# Tuning a minibinder against a DUF86 protein

The binder covers a mostly helical surface on a DUF86 domain-containing protein from Cyanophyceae, where leucine and isoleucine side chains lie among acidic aspartates. Every structure here is a model, and every binding outcome is a prediction drawn from those models, not a measurement.

Target sequence: MRREALKRLLDAFEAIKAIERFIENCTLDHYLDDELIQSAVERKFEIIGEALKRALEADPSVLTIIPDLHRIVGTRNRIIHVYEAVDQLILWDSIQNDLPGLKSSLLAVLEKDPPTT

Starting binder, 92 residues: SLKKEIEELIAAIRKTIDEILEQVKAALEAGKPGLAKNLMERVSGFEDIIAEKEKADESEYEEIIELLKELLEAAKLDYSLSVKQNAIDAAQ

Backbone model:
């Protein structure tokens, strides 16, 4: 895999870990009432989407290694596009149901082919 | 016709809004005021977009159809996720 793509995948992996730290002790109802946590999570989720898009642009083989890529990028567009505001319920669902699988796929790639020494 | 397709999409979104409003009531009864508030904000956003797009010129119909399809998909997802979230504590 091209090193530029691996660097973008590392950025996505680090952003997932940041989200996990931000919500470590949150229930959904706490998250939906906490604009500070929401803003932090939104920013990291945007970083993930952009990093995956850039990685795919740099190396198309990213799509075959990370099968959930198109869903993650599509979900970002729905969050932003439909309301000009982020749908926090949909974002929470993506965090709970999409990010763990994505994190595992990223870790497997990055352990095999680290972007830096 | 494109106008008929727009009318059908709006009707489907309004039906989904009614279903979401049932979930708002369920969320309040389940002690989930954050979920209820979030869903009401979503409903308000859907209603505002529908009201704006009902007034559009025929020249905008193709663009509006694509927007309304995305809006319907988002509304259905809000509904299904709200049903899931309201069911989590029902097992207690």
């Amino acid at each position: 895999m091209r090193r530029e793509a691996l660097k973008r995948l590392l950025d996505a992996f680090e952003a997932i870990k940041a989200i996990e730290r931000f919500i470590e002790n949150c229930t959904l109802d706490h998250y939906l009432d906490d604009e500070l946590i929401q803003s932090a999570v939104e920013r990291k989720f945007e970083i993930i989407g952009e990093a995956l898009k850039r990685a795919l642009e740099a190396d198309p083989s990213v799509l075959t290694i990370i099968p959930d890529l198109h869903r993650i990028v599509g979900t970002r567009n729905r969050i932003i596009h439909v309301y000009e505001a982020v749908d926090q319920l949909i974002l929470w669902d993506s965090i709970q149901n999409d990010l763990p699988g994505l994190k595992s796929s990223l870790l497997a790639v990055l352990e095999k082919d680290p972007p830096t020494t | 016709s494109l106008k008929k397709e727009i009318e059908e999409l709006i009707a489907a979104i309004r039906k989904t809004i009614d279903e979401i409003l049932e979930q708002v009531k369920a969320a309040l009864e389940a002690g989930k005021p954050g979920l209820a508030k979030n869903l009401m904000e979503r409903v308000s956003g859907f209603e505002d977009i529908i009201a704006e797009k009902e007034k559009a010129d025929e020249s905008e119909y193709e663009e509006i159809i694509e927007l309304l399809k995305e809006l319907l998909e988002a509304a259905k997802l809000d509904y299904s996720l709200s049903v899931k979230q309201n069911a989590i504590d029902a097992a207690q």

Binder helix 2 meets target D29, L32, D33, Y83 and D87, while helix 3 reaches target L89, I90 and D93. Each step mutates the binder and is compared with the current lead, initially the starting design.

## Step 1: F46Y and A74E

What do a hydroxyl on helix 2 and an acid on helix 3 do?

Result: Predicted affinity is lower, so the starting design stays. Y46 trades target Y83 for V82, and E74 meets target H81 where alanine grazed I90. Binder K37 also loses its salt bridge to target D33, which may contribute.

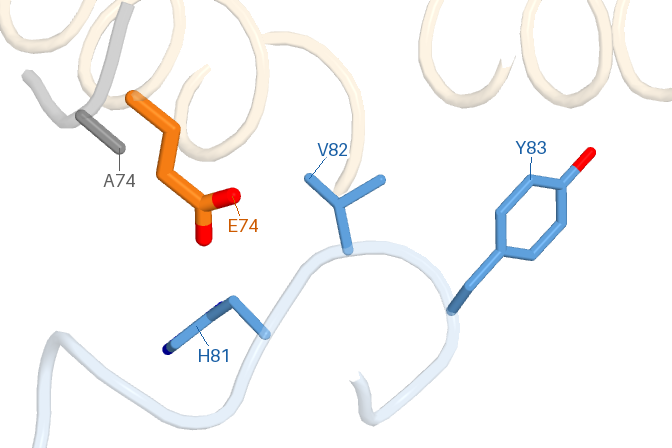
A74E near target H81, V82 and Y83, with the old side chain gray, the new one orange and target residues blue. In every panel, a dashed line is a polar contact in that particular model; the text follows the consensus of the predictions, so the two can differ.

## Step 2: L35T, L77E and S82N

Can polar side chains stand in for two interface leucines?

Result: The variant scores far below the current lead and is dropped. T35 adds a hydrogen bond to target D29 but gives up leucine's contact with target L32 and L89. E77 keeps target I90 and pairs with R78, while N82 loses a faint touch on target L89. The new polar bonds probably cannot repay the lost hydrophobic burial.

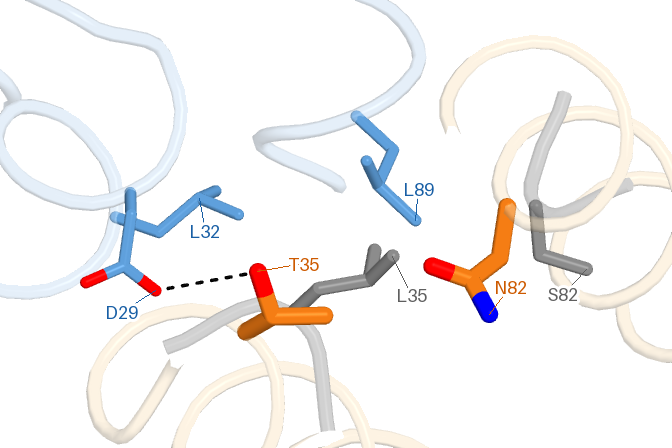
L35T and S82N with target D29, L32 and L89.

## Step 3: D78N and L81Y

What happens when helix 3 loses a charge and gains a ring?

Result: Predicted affinity is much lower, and both mutations are discarded. N78 replaces a like-charge pairing with a hydrogen bond to target D87. Y81 keeps target L89, I90 and D93, adding a hydrogen bond to the last. The cost may lie on helix 2, where L35 and K37 lose their bonds to target D29 and D33.

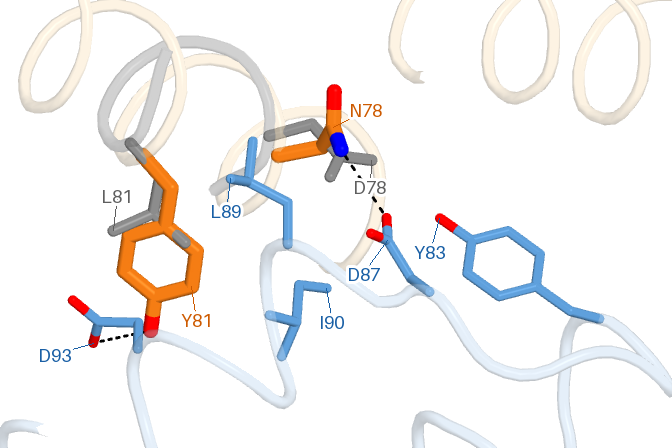
L81Y and D78N with target Y83, D87, L89, I90 and D93.

## Step 4: N38F, L81Y and Q85Y

How do three aromatic rings fare together?

Result: The trio is computed to be favorable and becomes the current lead. F38 extends from target L32 to D87, Q88 and L89, and Y81 retains leucine's partners. Where glutamine reached only target L28, Y85 also covers L89, W92 and D93, hydrogen-bonding to D93. Broader coverage of nonpolar surface plausibly explains the gain, though no single ring can claim it.

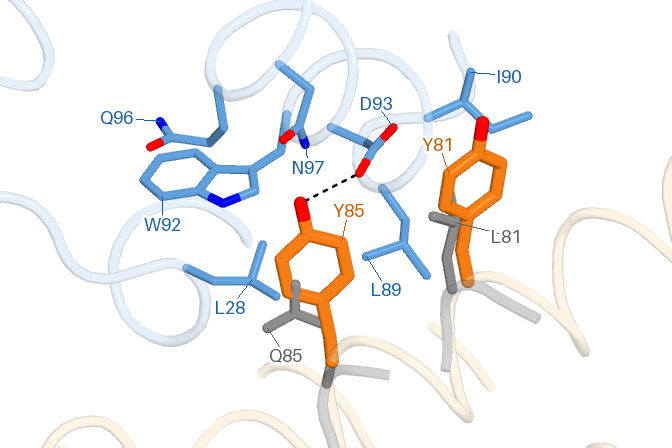
Q85Y and L81Y with target L28, L89, I90, W92, D93, Q96 and N97.

## Step 5: L28K, G34N, L71I and N86I

What comes of a side chain at position 34, alongside changes on helices 1 and 3?

Result: Predicted affinity is higher, and all four mutations carry forward. Glycine offered only a backbone bond to target D29; N34 adds bonds to that residue's side chain and backbone and rests against target D33. Binder K28, I71 and I86 make no lasting contact, with position 71 releasing target V82. Y81 and Y85 gain hydrogen bonds to target D93 and N97, respectively, so the benefit may be shared.

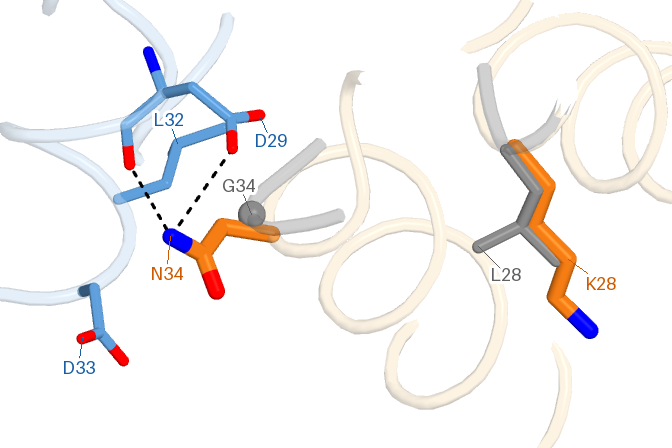
G34N and L28K with target D29, L32 and D33.

## Step 6: F46Y, I64A and E70I

Do changes around the margins matter?

Result: Predicted affinity is essentially unchanged, and the current lead stays. Position 46, by now out of contact, just brushes target D87 as tyrosine. I70 swaps a faint touch on target H81 for contact with V82, and position 64 remains off the interface.

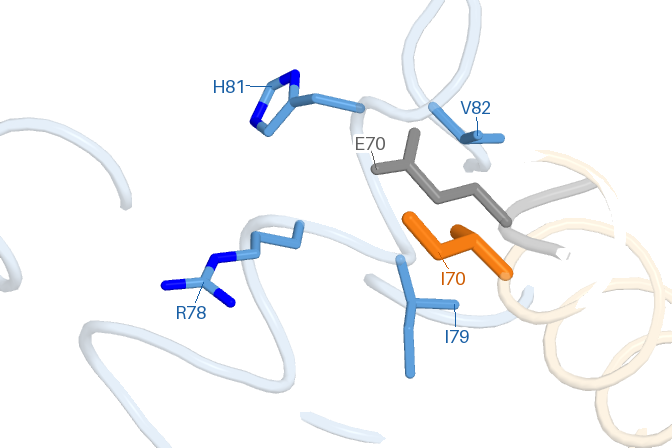
E70I with target R78, I79, H81 and V82.

## Step 7: L35A, F46V, Y81M and S82M

How does the interface respond to two smaller side chains and two methionines?

Result: The set is computed to be strongly unfavorable and is rejected. A35 loses target L32 and L89, and M81 keeps its neighbors but not the hydrogen bond to target D93. M82 settles against target L89, while V46 skims Y83. As in step 2, removing leucine 35 is a likely cost.

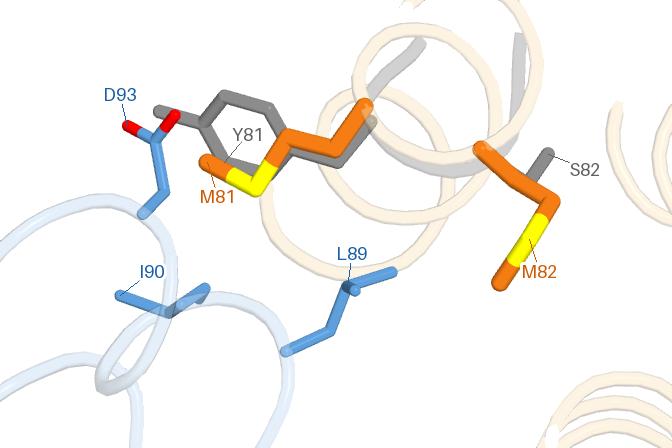
Y81M and S82M with target L89, I90 and D93.

## Step 8: N34E, R42Y, F46M and A74G

What follows when helix 2 gains an acid and loses a base?

Result: This design scores below the current lead, which stands. E34 loses asparagine's extra bonds to target D29 and puts negative charge beside D33. Y42 gives up the salt bridge to target D87, while M46 and G74 offer little or no contact. An acid among aspartates probably hurts.

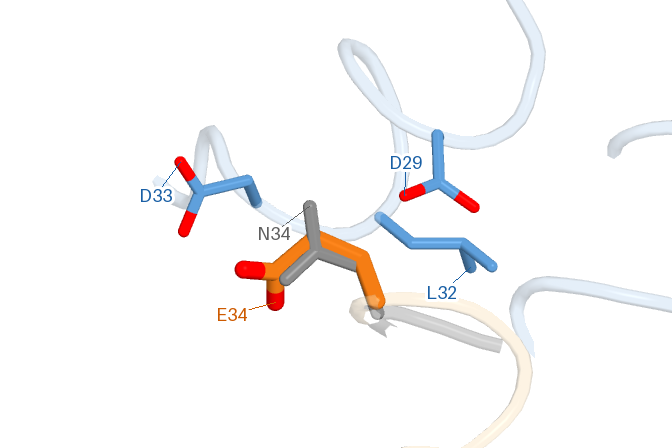
N34E with target D29, L32 and D33.

## Step 9: A74E and D78N

What if a negative charge moves one turn along helix 3?

Result: The computed effect is neutral, so neither mutation is kept. N78 again hydrogen-bonds to target D87, but E74, lying against target V82, brings its own charge near D87. Relief and new repulsion may cancel.

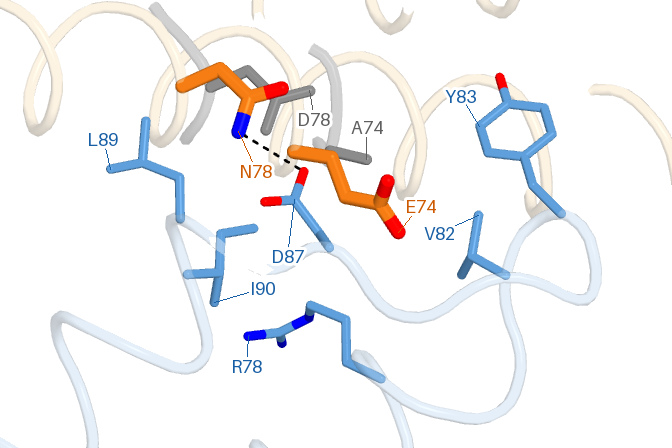
A74E and D78N with target R78, V82, Y83, D87, L89 and I90.

## Step 10: E70I, A74E and D78N

Does adding isoleucine 70 alter that pair's effect?

Result: The variant scores level with the current lead and is set aside. I70 reaches target V82, while E74 and N78 repeat their exchange around target D87. The added nonpolar contact brings no evident benefit.

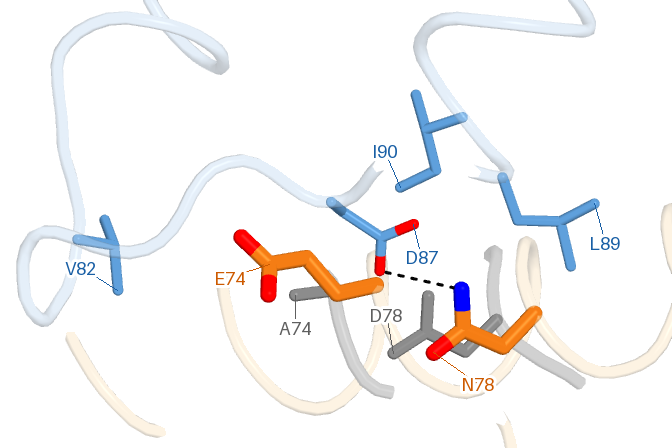
A74E and D78N with target V82, D87, L89 and I90.

## Step 11: N34G, F38M, Y81L and Y85Q

What happens with glycine back at 34 and three rings replaced?

Result: Predicted affinity is far lower, leaving the current lead in place. G34 keeps only its backbone bond to target D29, M38 loses target Q88, and L81 loses the hydrogen bond to target D93. Q85 retreats to target L28, abandoning W92, D93 and N97. Much of the coverage gained in steps 4 and 5 is gone, a likely cause.

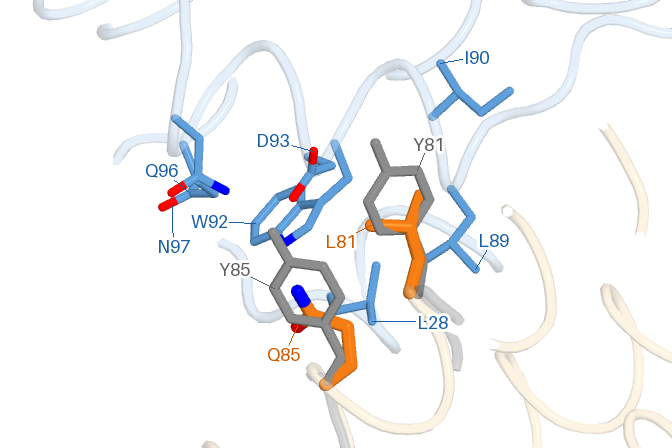
Y85Q and Y81L with target L28, L89, I90, W92, D93, Q96 and N97.

## Step 12: F38A, A74L, L77Y and Y85E

Can bulk move from positions 38 and 85 to 74 and 77?

Result: The change is computed to be highly unfavorable and goes no further. The binder shifts on the target, with A38 holding only target L89, and Y77 and E85 falling out of contact. L74 finds target I79 and I90, apparently too little compensation. Glutamate also seems ill suited to a site beside target D93.

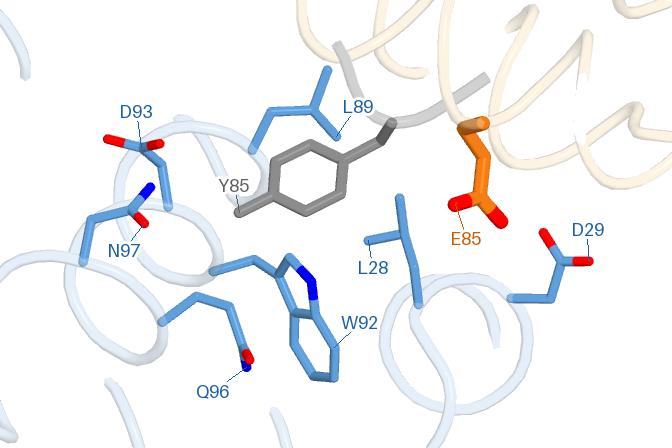
Y85E with target L28, D29, L89, W92, D93, Q96 and N97.

## Step 13: F46Y, L77I, Y81F and Y85F

What does moving hydroxyls off helix 3 and onto helix 2 do, with isoleucine at 77?

Result: It scores below the current lead and is not kept. Y46 engages target Y83, and I77 preserves contact with target I90. F81 and F85 still cover their nonpolar partners but cannot hydrogen-bond to target D93 or N97, suggesting that at least one hydroxyl matters.

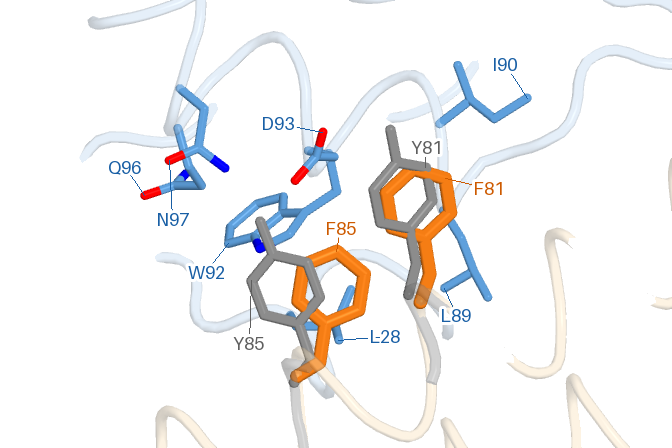
Y85F and Y81F with target L28, L89, I90, W92, D93, Q96 and N97.

## Step 14: N34G, R42K, K76R and Y81L

How do two reversions combine with two swaps of basic residues?

Result: Predicted affinity holds about steady, and the current lead remains. G34 and L81 shed side-chain hydrogen bonds to target D29 and D93. K42 keeps the salt bridge to target D87, R76 makes no contact, and K37 regains target D33. Since both reversions are tolerated here, step 11's drop more likely involves positions 38 and 85.

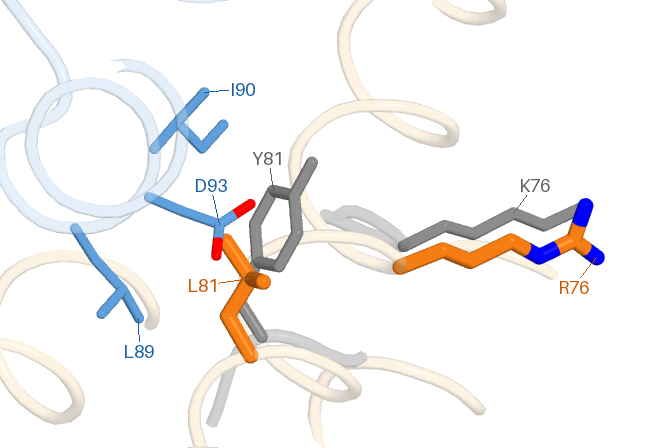
Y81L and K76R with target L89, I90 and D93.

## Step 15: E73L and Y85F

What if position 85 loses its hydroxyl while position 73 turns nonpolar?

Result: Predicted affinity is lower, so the pair is dropped. F85 stays against target L28, W92 and D93 and adds L89, but lacks the bonds to target D93 and N97. This echoes step 13 and points to the hydroxyl, although L73 also loses a slight touch on target R78, and L77 leaves target I90.

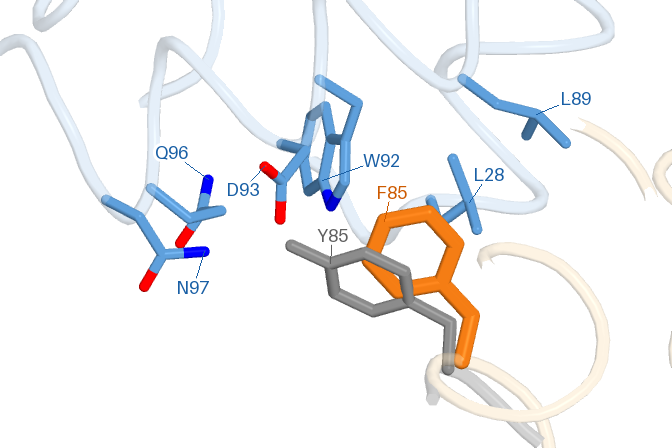
Y85F with target L28, L89, W92, D93, Q96 and N97.

## Step 16: K32M and R42Q

What does removing two positive charges do against an acidic surface?

Result: The variant scores above the current lead and replaces it. In the loop before helix 2, M32 lies against target D29, which lysine only grazed. Q42 exchanges the salt bridge to target D87 for a hydrogen bond, and Y85 picks up target Q96. Closer fit may outweigh charge pairing, but the two mutations' effects cannot be separated.

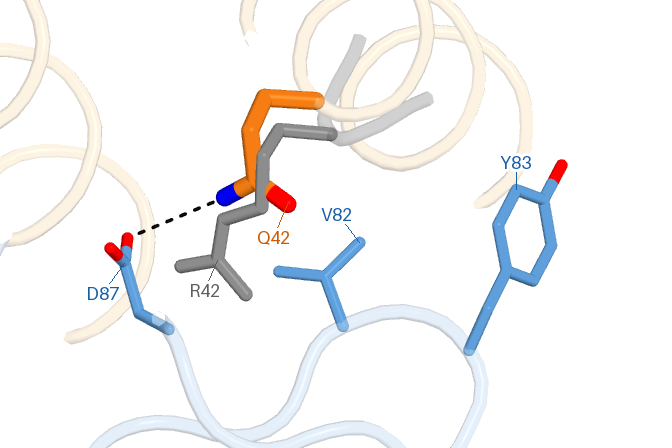
R42Q with target V82, Y83 and D87.

## Step 17: L35N, S44V, Y81N and Y85V

Can smaller side chains serve at 35, 81 and 85, with valine at 44?

Result: The combination is computed to be very unfavorable and is rejected. The model finds no reliable placement for the binder, so new contacts cannot be read. S44 was off the interface, but the other three covered target L28, L32, L89, I90 and W92 between them, and that loss probably matters most.

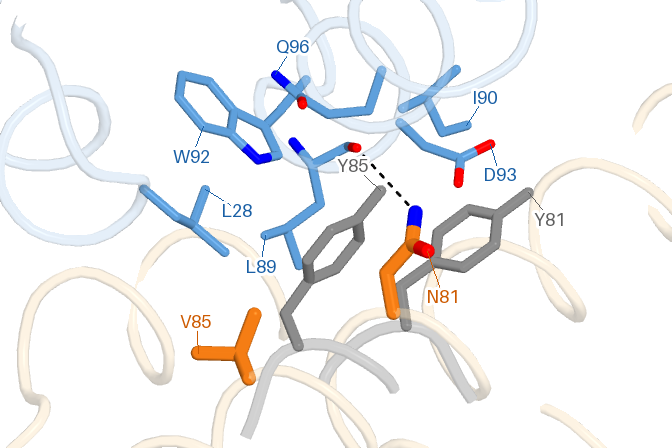
Y85V and Y81N with target L28, L89, I90, W92, D93 and Q96.

## The final design

The best design comes from step 16 and carries the mutations of steps 4, 5 and 16. Its interface is confidently modeled, and its predicted affinity is far higher than the starting binder's.

Final sequence: SLKKEIEELIAAIRKTIDEILEQVKAAKEAGMPNLAKFLMEQVSGFEDIIAEKEKADESEYEEIIELLKEILEAAKLDYSYSVKYIAIDAAQ

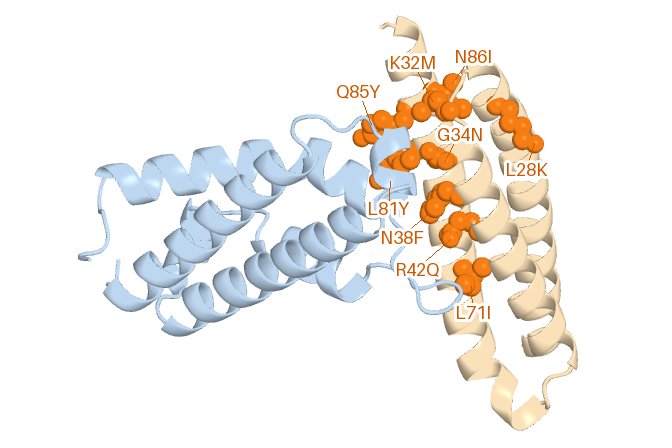
The whole final complex, target pale blue and binder pale orange, with side chains that differ from the start as orange spheres.

## What this target wants

The predictions favor a hydrophobic center with neutral hydrogen-bond donors facing the aspartates. Binder L35 and F38 cover target L32 and L89, and L77 covers target I90. Position 85 does best as tyrosine, with its ring against target L28 and W92 and a hydrogen bond to D93. Position 81 suits a large hydrophobic residue over target L89 and I90, either tyrosine or, in one combination, leucine.

At the rim, the predictions favor M32 and N34 beside target D29 and Q42 beside target D87, though each arrived with other mutations. They argue against shrinking 35, 38 or 85, making 35 polar, or placing acids at 34 or 85. Extra contacts from positions 46, 70 and 74 bring no predicted gain in the combinations tried.